Student: The target is a hotdog fold thioesterase from Bacteroidota: MNALIAGTLMESLGIIFTEYREGYICATMPVDARTKQPAGLLHGGASAALAESLGSMGSLALIDREKQSIVGIEINASHVRKVSEGFVTGQAELIARSTKLHVWQIRIIDEKSRLVCLSRLSVMVIDKKH

The starting binder is a nanobody: DVQLVESGGGLVQPGGSLRLSCAASGDISGAFSVGWYRQAPGKQRELVATIFIGGYIKYADSVKGRFTISRDNAKNTVYLQMNSLRPEDTAVYYCNANYVYGAGLQEDYWGQGTLVTVSS

Backbone model:
């Protein structure tokens, strides 16, 4: 089982969930060789992957997994601060919820709580067949 | 690989109490959630109580105020204290641990279940 997670994007990036409550989910991601771009800074794509992971998992925890699943349909990310070491923390809040749609806002912050990336993720809720 | 074994079920009168235990063969402190589900004959399995990573606890509306979930990480054990039991609580109770490996990739481990019967 642990060998099956080897090579997954979340494991490759070192993403670790730290907190969940209804409408809120939080995770950390290291800023190191796994997540850096060639100039030695946190890669924007790694930030987007963290945001996607948070909103997707947040939505999975909200639905009845016996009857429903989810699909991410759109993500955007605005990268506003460089980070070269340490960790970032992603904090996702549910900002809209309907029967078929969840919209998450994700704030990714550095160790001094300064904003690194602001993201929104739209998630569609799909009914599983009878 | 994690194995979960429930115990503590039995026959109890309405208004009575039972304490269920779930012993895990491996470390469950890293699970995204651990909890209890139940299934009455002819019904779908339903959530009873879950402890999520970070300590948030969710209860089904039907058991709020009567049931308390807890865990002892040193003993690798999850508990369900069931008070003020009612006939509609009659079910097989299953322990669950849910692990998250990536977006969309997760794994559930289930115990074999323990029967709780609430009857006069």
């Amino acid at each position: 089982m642990n060998a099956l997670i080897a090579g997954t994007l979340m494991e490759s990036l070192g993403i670790i969930f730290t907190e969940y409550r209804e409408g809120y989910i939080c995770a950390t991601m290291p800023v190191d060789a796994r997540t850096k771009q060639p100039a030695g800074l946190l890669h924007g794509g790694a930030s987007a992957a963290l945001a996607e992971s948070l909103g997707s998992m947040g939505s999975l925890a909200l639905i009845d997994r016996e009857k429903q699943s989810i699909v991410g349909i759109e993500i955007n990310a605005s990268h506003v601060r460089k980070v070269s070491e340490g960790f970032v923390t992603g904090q996702a809040e549910l900002i809209a919820r309907s029967t078929k749609l969840h919209v998450w806002q994700i704030r990714i912050i550095d160790e001094k709580s300064r904003l690194v990336c602001l993201s929104r993720l739209s998630v569609m809720v799909i009914d599983k067949k009878h | 690989d994690v194995q979960l074994v429930e115990s503590g079920g039995g026959l109890v009168q309405p208004g009575g109490s039972l304490r269920l235990s779930c012993a895990a063969s491996g470390d469950i402190s890293g699970a995204f959630s651990v909890g209890w589900y139940r299934q009455a004959p002819g019904k779908q399995r339903e959530l009873v109580a879950t402890i999520f990573i970070g300590g948030y606890i969710k209860y089904a509306d039907s058991v709020k105020g009567r049931f308390t979930i807890s865990r002892d990480n040193a003993k690798n054990t999850v508990y369900l204290q069931m008070n003020s039991l009612r006939p509609e609580d009659t079910a097989v109770y299953y322990c669950n641990a849910n692990y998250v490996y990536g977006a969309g990739l997760q794994e559930d481990y289930w115990g074999q279940g323990t029967l709780v019967t609430v009857s006069s």

Where do they meet?

Tutor: The nanobody covers target strand residues F17, E19, Y20, R21 and I25, helix residue M57, and loop residues R65 and K67. Numbering is sequential along each chain, not by an antibody scheme. All the structures and effects we discuss are model predictions, untested by experiment.

Student: What does I53A do in the binder's CDR2?

Tutor: It is predicted to impair binding severely. I53 rests against target F17 and E19 and forms a backbone-to-backbone hydrogen bond with Y20; with alanine, no reliable pose emerges. Alanine could still make that bond, so the lost side-chain bulk probably matters.

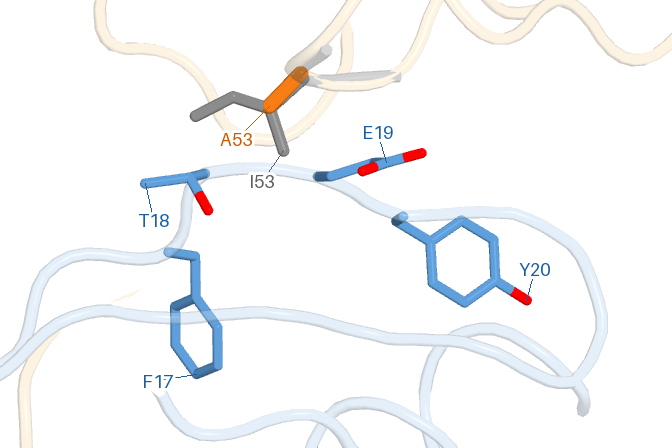
I53A overlaid on the earlier pose, with the old side chain gray, the new one orange, and target F17, T18, E19 and Y20 blue. Each close-up shows one of several predicted models, with close polar atoms joined by dashes; the text follows the consensus of the predictions, so the two can differ.

Student: What about F52R and Y56E in CDR2, with L105F and Y109F in CDR3?

Tutor: Computed binding goes down sharply, and the mutant cannot be placed with confidence. Binder F52 and Y56 both lie against target Y20, with Y56 also meeting R21, whereas L105 and Y109 have no stable contacts. Replacing two contacting rings with charges is the likeliest cause, though no mutation is isolated.

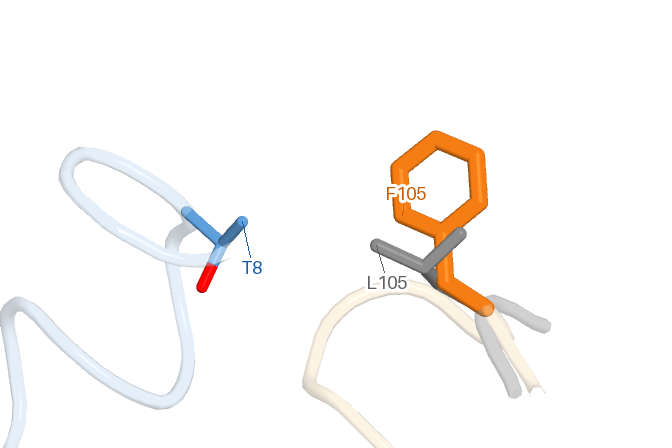
L105F overlaid on the earlier pose, with target T8.

Student: And F32M in CDR1, together with F52M, I53L and CDR3's N98Y?

Tutor: This mutant is predicted to bind far more weakly, with no dependable pose. Binder F32 ordinarily nestles among target F17, Y20, I25 and M57, while N98 meets R65. Reshaping these contacts along with CDR2 may spoil the fit, but the blame cannot be divided.

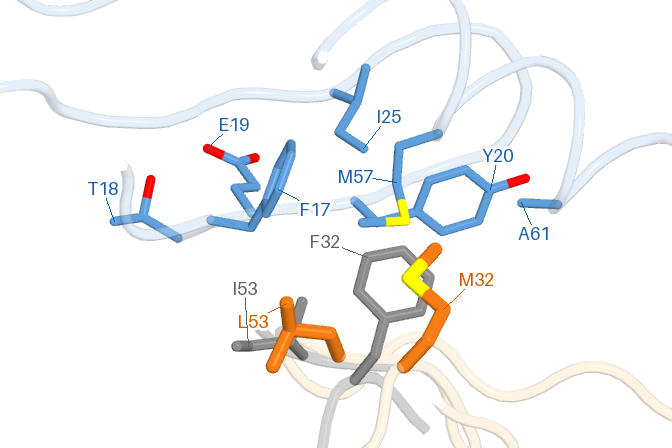
F32M and I53L with target F17, E19, Y20, I25 and M57.

Student: Does D108E in CDR3 change anything?

Tutor: Predicted binding is about the same, so the starting design remains the incumbent, our best so far. D108 forms a salt bridge with target R65, while the longer glutamate only grazes it. That exact geometry seems dispensable here.

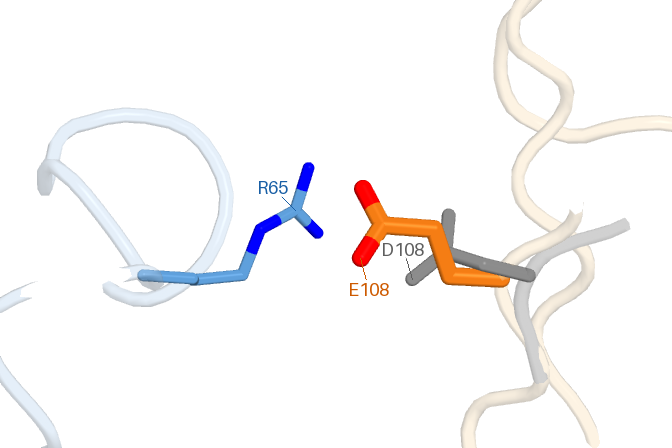
D108E with target R65.

Student: How does N98F fare?

Tutor: It is predicted to boost binding and becomes the incumbent. Asparagine contacts only target R65; phenylalanine keeps that contact and reaches M57. A nonpolar ring plausibly suits both methionine and the hydrocarbon stretch of arginine.

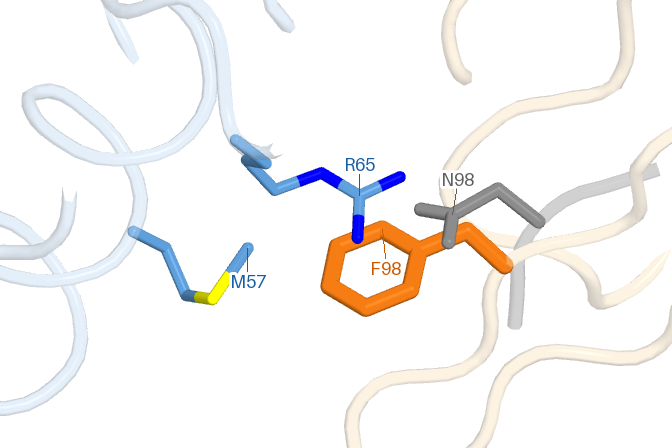
N98F with target M57 and R65.

Student: What happens on adding A103S in CDR3?

Tutor: Computed binding goes down, so the incumbent stays. Alanine brushes target M10, I15 and S53, and serine only M10. A hydroxyl may be unwelcome in these partly nonpolar surroundings, though such faint contacts are thin evidence.

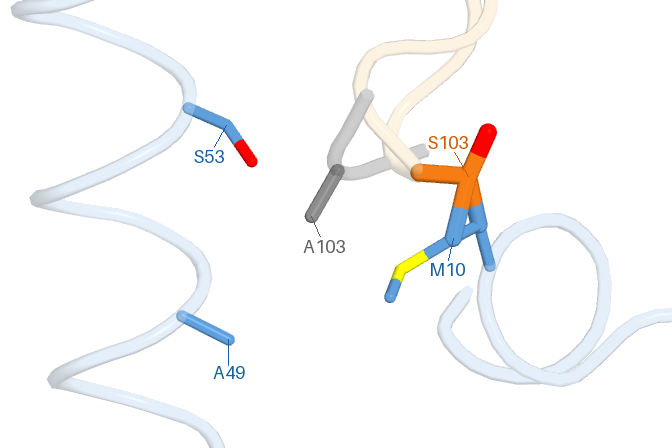
A103S with target M10, A49 and S53.

Student: And I57L in the binder's CDR2?

Tutor: Predicted binding holds level, and the mutation is set aside. Neither side chain has a lasting contact with the target.

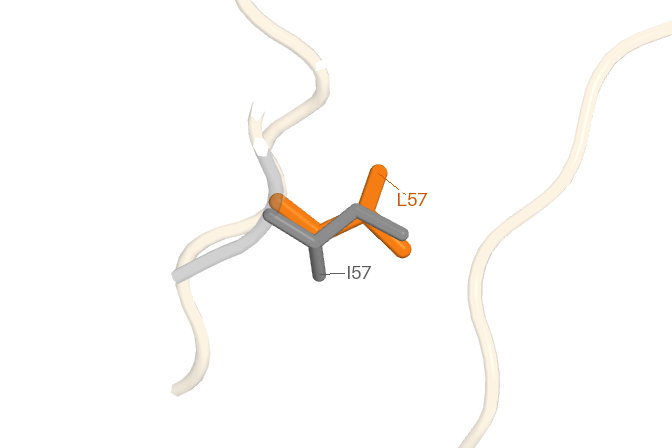
I57L, with no target residue near enough to draw.

Student: Suppose I57L and A103S come with Y101A and Q106W in CDR3?

Tutor: The mutant is predicted to bind more tightly, and all four mutations enter the incumbent. Binder Q106 only skims target M57 and L60, whereas tryptophan settles against L60. Binder Y101 has no steady contact by now; A101 grazes target I5 and T8, S103 grazes T8 and S53, and binder L57 stays clear. The pose shifts, and binder K58 gains a salt bridge with target E22. Tryptophan's broad nonpolar face may help, but its share is not isolated.

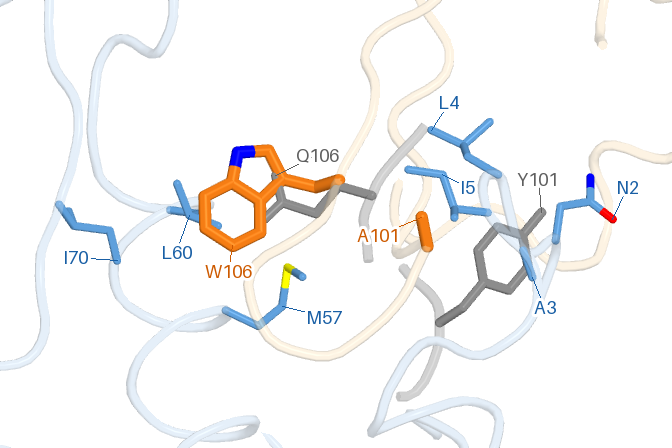
Y101A and Q106W with target residues including I5, M57 and L60.

Student: From there, what does S103L do?

Tutor: Computed binding hardly moves, so serine stays. Leucine turns light touches on target T8 and S53 into packing against E52 and S53, which shows that closer contact need not bring a gain.

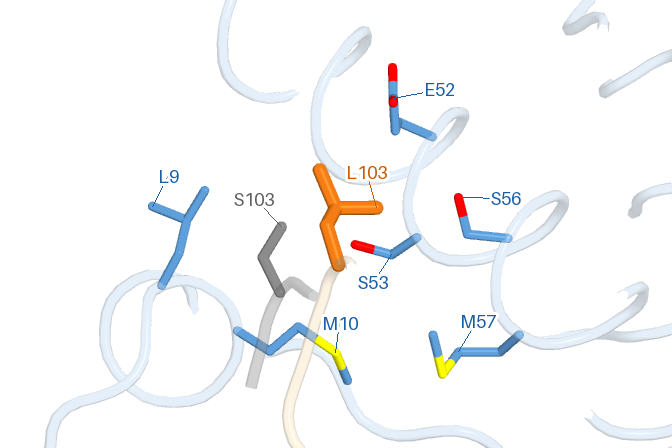
S103L with target residues including M10, E52 and S53.

Student: What about I53V?

Tutor: It is predicted to bind about as tightly, and the incumbent keeps isoleucine. Valine preserves the packing against target F17, T18 and E19 and the backbone bond to Y20. Given the alanine result, a branched nonpolar side chain probably supports this strand contact.

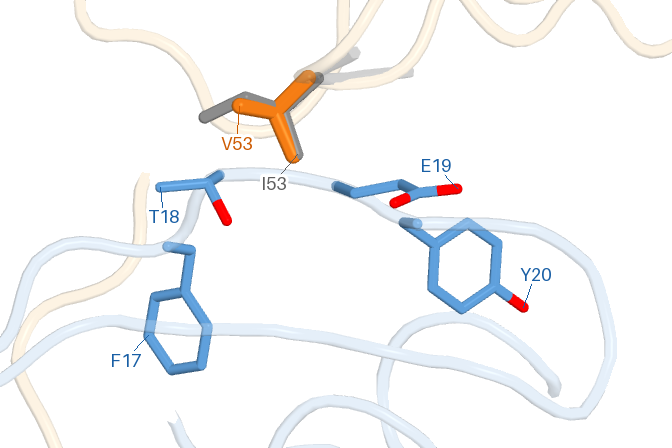
I53V with target F17, T18, E19 and Y20.

Student: And F98E?

Tutor: It is predicted to diminish binding greatly. Glutamate trades the ring's packing against target M57 and R65 for a salt bridge with R65. The pose moves: binder W106 gains target A61, but binder F32 loses F17 and M57, and framework Q44 loses its hydrogen bond to target K67. A charge pair apparently cannot replace nonpolar packing here.

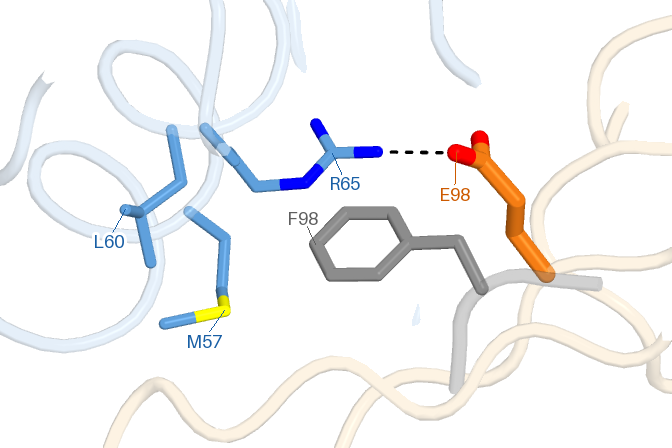
F98E with target M57, L60 and R65.

Student: How does F52Y compare?

Tutor: Predicted binding is essentially unchanged, and F52 stays. Either ring lies against target Y20, so the hydroxyl seems tolerated without adding anything.

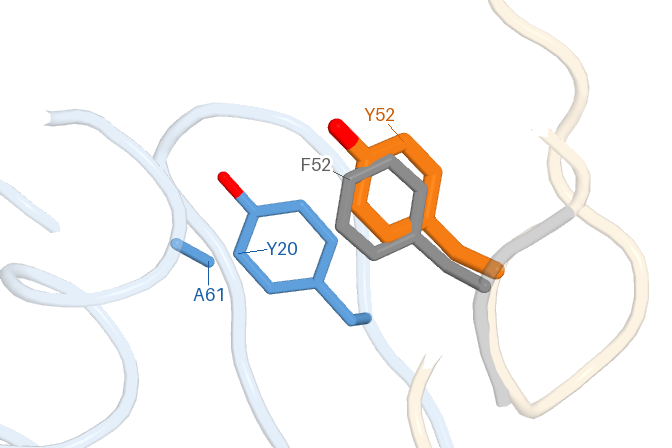
F52Y with target Y20 and A61.

Student: What of D27L in CDR1, combined with Y56R, F98P and D108N?

Tutor: Computed binding goes down steeply, leaving no trustworthy pose. Binder D27 has no regular partner, but the other mutations remove one ring from target Y20 and R21, another from M57 and R65, and the charge paired with R65. Proline may also distort CDR3. Any of these could contribute.

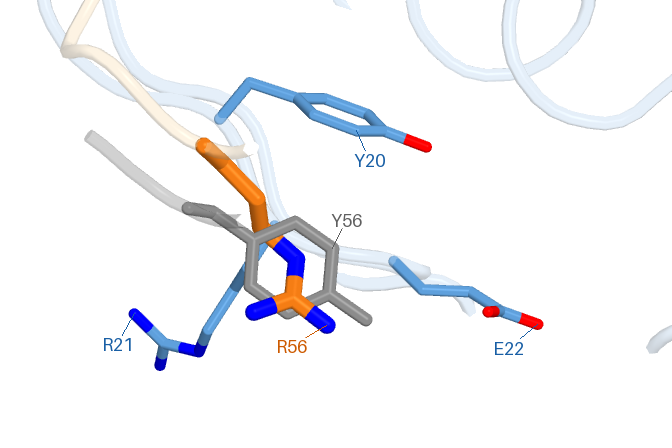
Y56R with target Y20, R21 and E22.

Student: What do Y99I and G102R do in CDR3?

Tutor: Together they are predicted to improve binding, and both join the incumbent. Position 99 has no steady contact before or after, and arginine loses glycine's faint touches on target T8 and M10. The pose shifts: binder W106 leaves target L60 and gains F17, framework W110 meets target E66, and binder V100 leaves F17 and M57. Direct contacts do not explain the gain; an indirect effect on loop shape is possible.

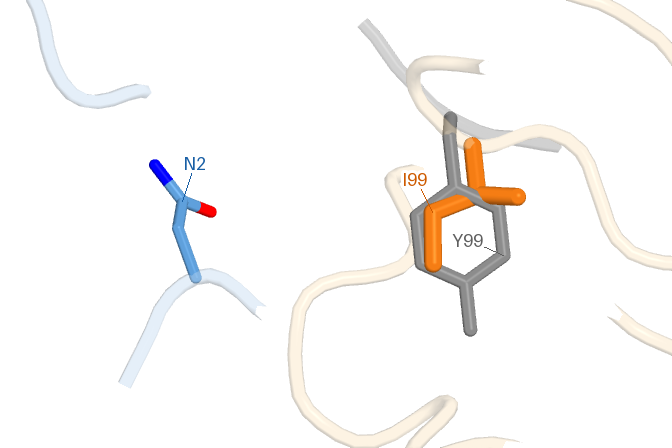
Y99I with target N2.

Student: And S33A in CDR1, with L57I, R102A and W106Y?

Tutor: Computed binding stays about level, so none is kept. Alanine loses S33's slight touch on target R65, and binder positions 57 and 102 remain out of contact. Tyrosine at 106 holds target M57 but loses F17. Target E66 gains a hydrogen bond from binder W110 and loses a salt bridge with binder R45. These changes may offset each other.

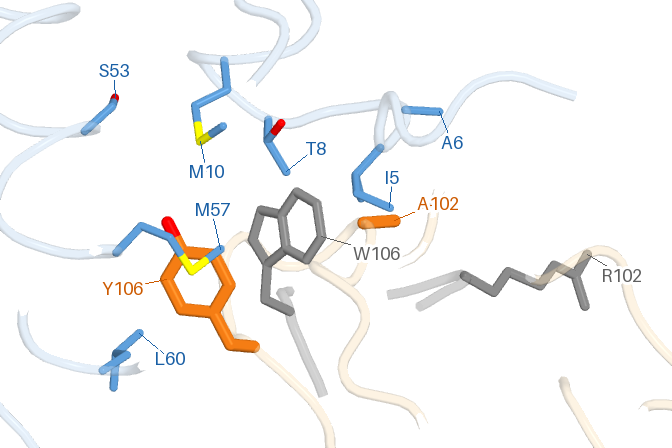
W106Y and R102A with target residues including T8, M57 and L60.

Student: How about F98L with A101R?

Tutor: This pair is predicted to bind more weakly and is dropped. F98 now contacts target M57, L60 and R65; leucine misses L60, while position 101 has no firm contact either way. In the altered pose, binder W106 swaps target F17 and M57 for L60 and R65, binder V100 regains M57, and binder W110 loses E66. Losing the ring may be responsible, but the arginine cannot be excluded.

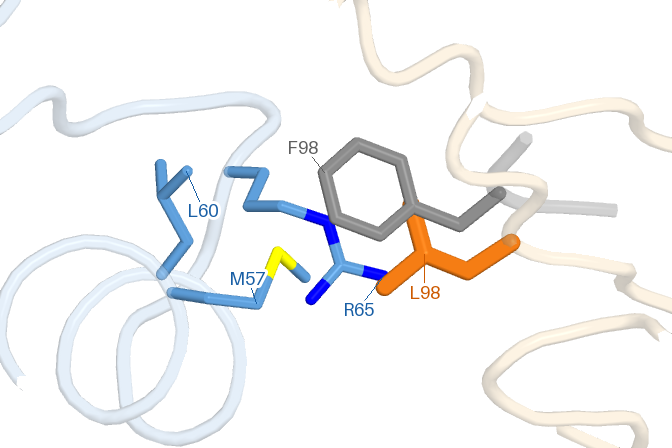
F98L with target M57, L60 and R65.

Student: What does G54P do in CDR2?

Tutor: It is predicted to impair binding, so glycine stays. Glycine lightly touches target T18 and E19, while proline presses against E19. Its rigid ring may strain the backbone beside binder I53, outweighing the closer contact.

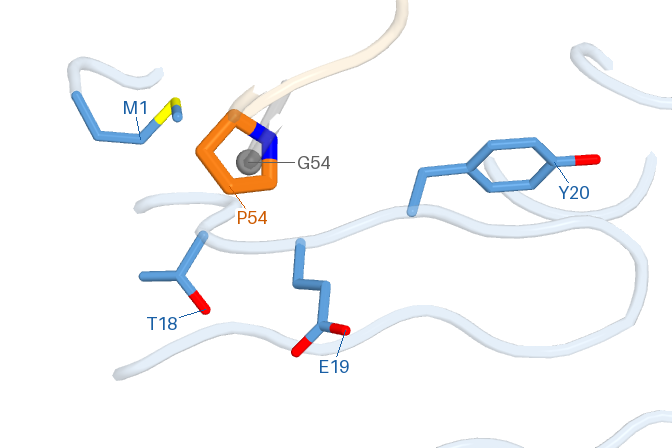
G54P with target M1, T18, E19 and Y20.

Student: Which design is best overall?

Tutor: The incumbent carrying I57L, N98F, Y99I, Y101A, G102R, A103S and Q106W. It is predicted to bind far more tightly than the start, with a confidently modelled interface.

Its sequence is: DVQLVESGGGLVQPGGSLRLSCAASGDISGAFSVGWYRQAPGKQRELVATIFIGGYLKYADSVKGRFTISRDNAKNTVYLQMNSLRPEDTAVYYCNAFIVARSGLWEDYWGQGTLVTVSS

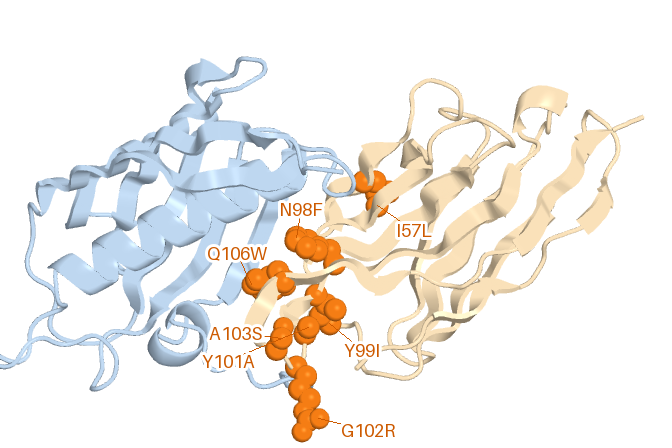
The final complex, with the target pale blue, the binder pale orange, and side chains that differ from the start as orange spheres.

Student: So what does this target want from a binder?

Tutor: The predictions favor nonpolar and aromatic cover for target F17, Y20, M57 and L60. On the binder, that means isoleucine or valine at 53, with its backbone bond to target Y20, phenylalanine or tyrosine at 52, and phenylalanine at 98. Binder F32, Y56 and W106 complete the packing, though none is varied alone. Around them, binder K58, R45 and D108 pair with target E22, E66 and R65 respectively, while binder Q44 hydrogen-bonds to K67 and binder W110 rests against E66.

The predictions argue against shrinking binder position 53 to alanine, putting glutamate at 98 or proline at 54, and replacing several contacting rings at once. They favor preserving the central packing over gaining a new contact at its expense.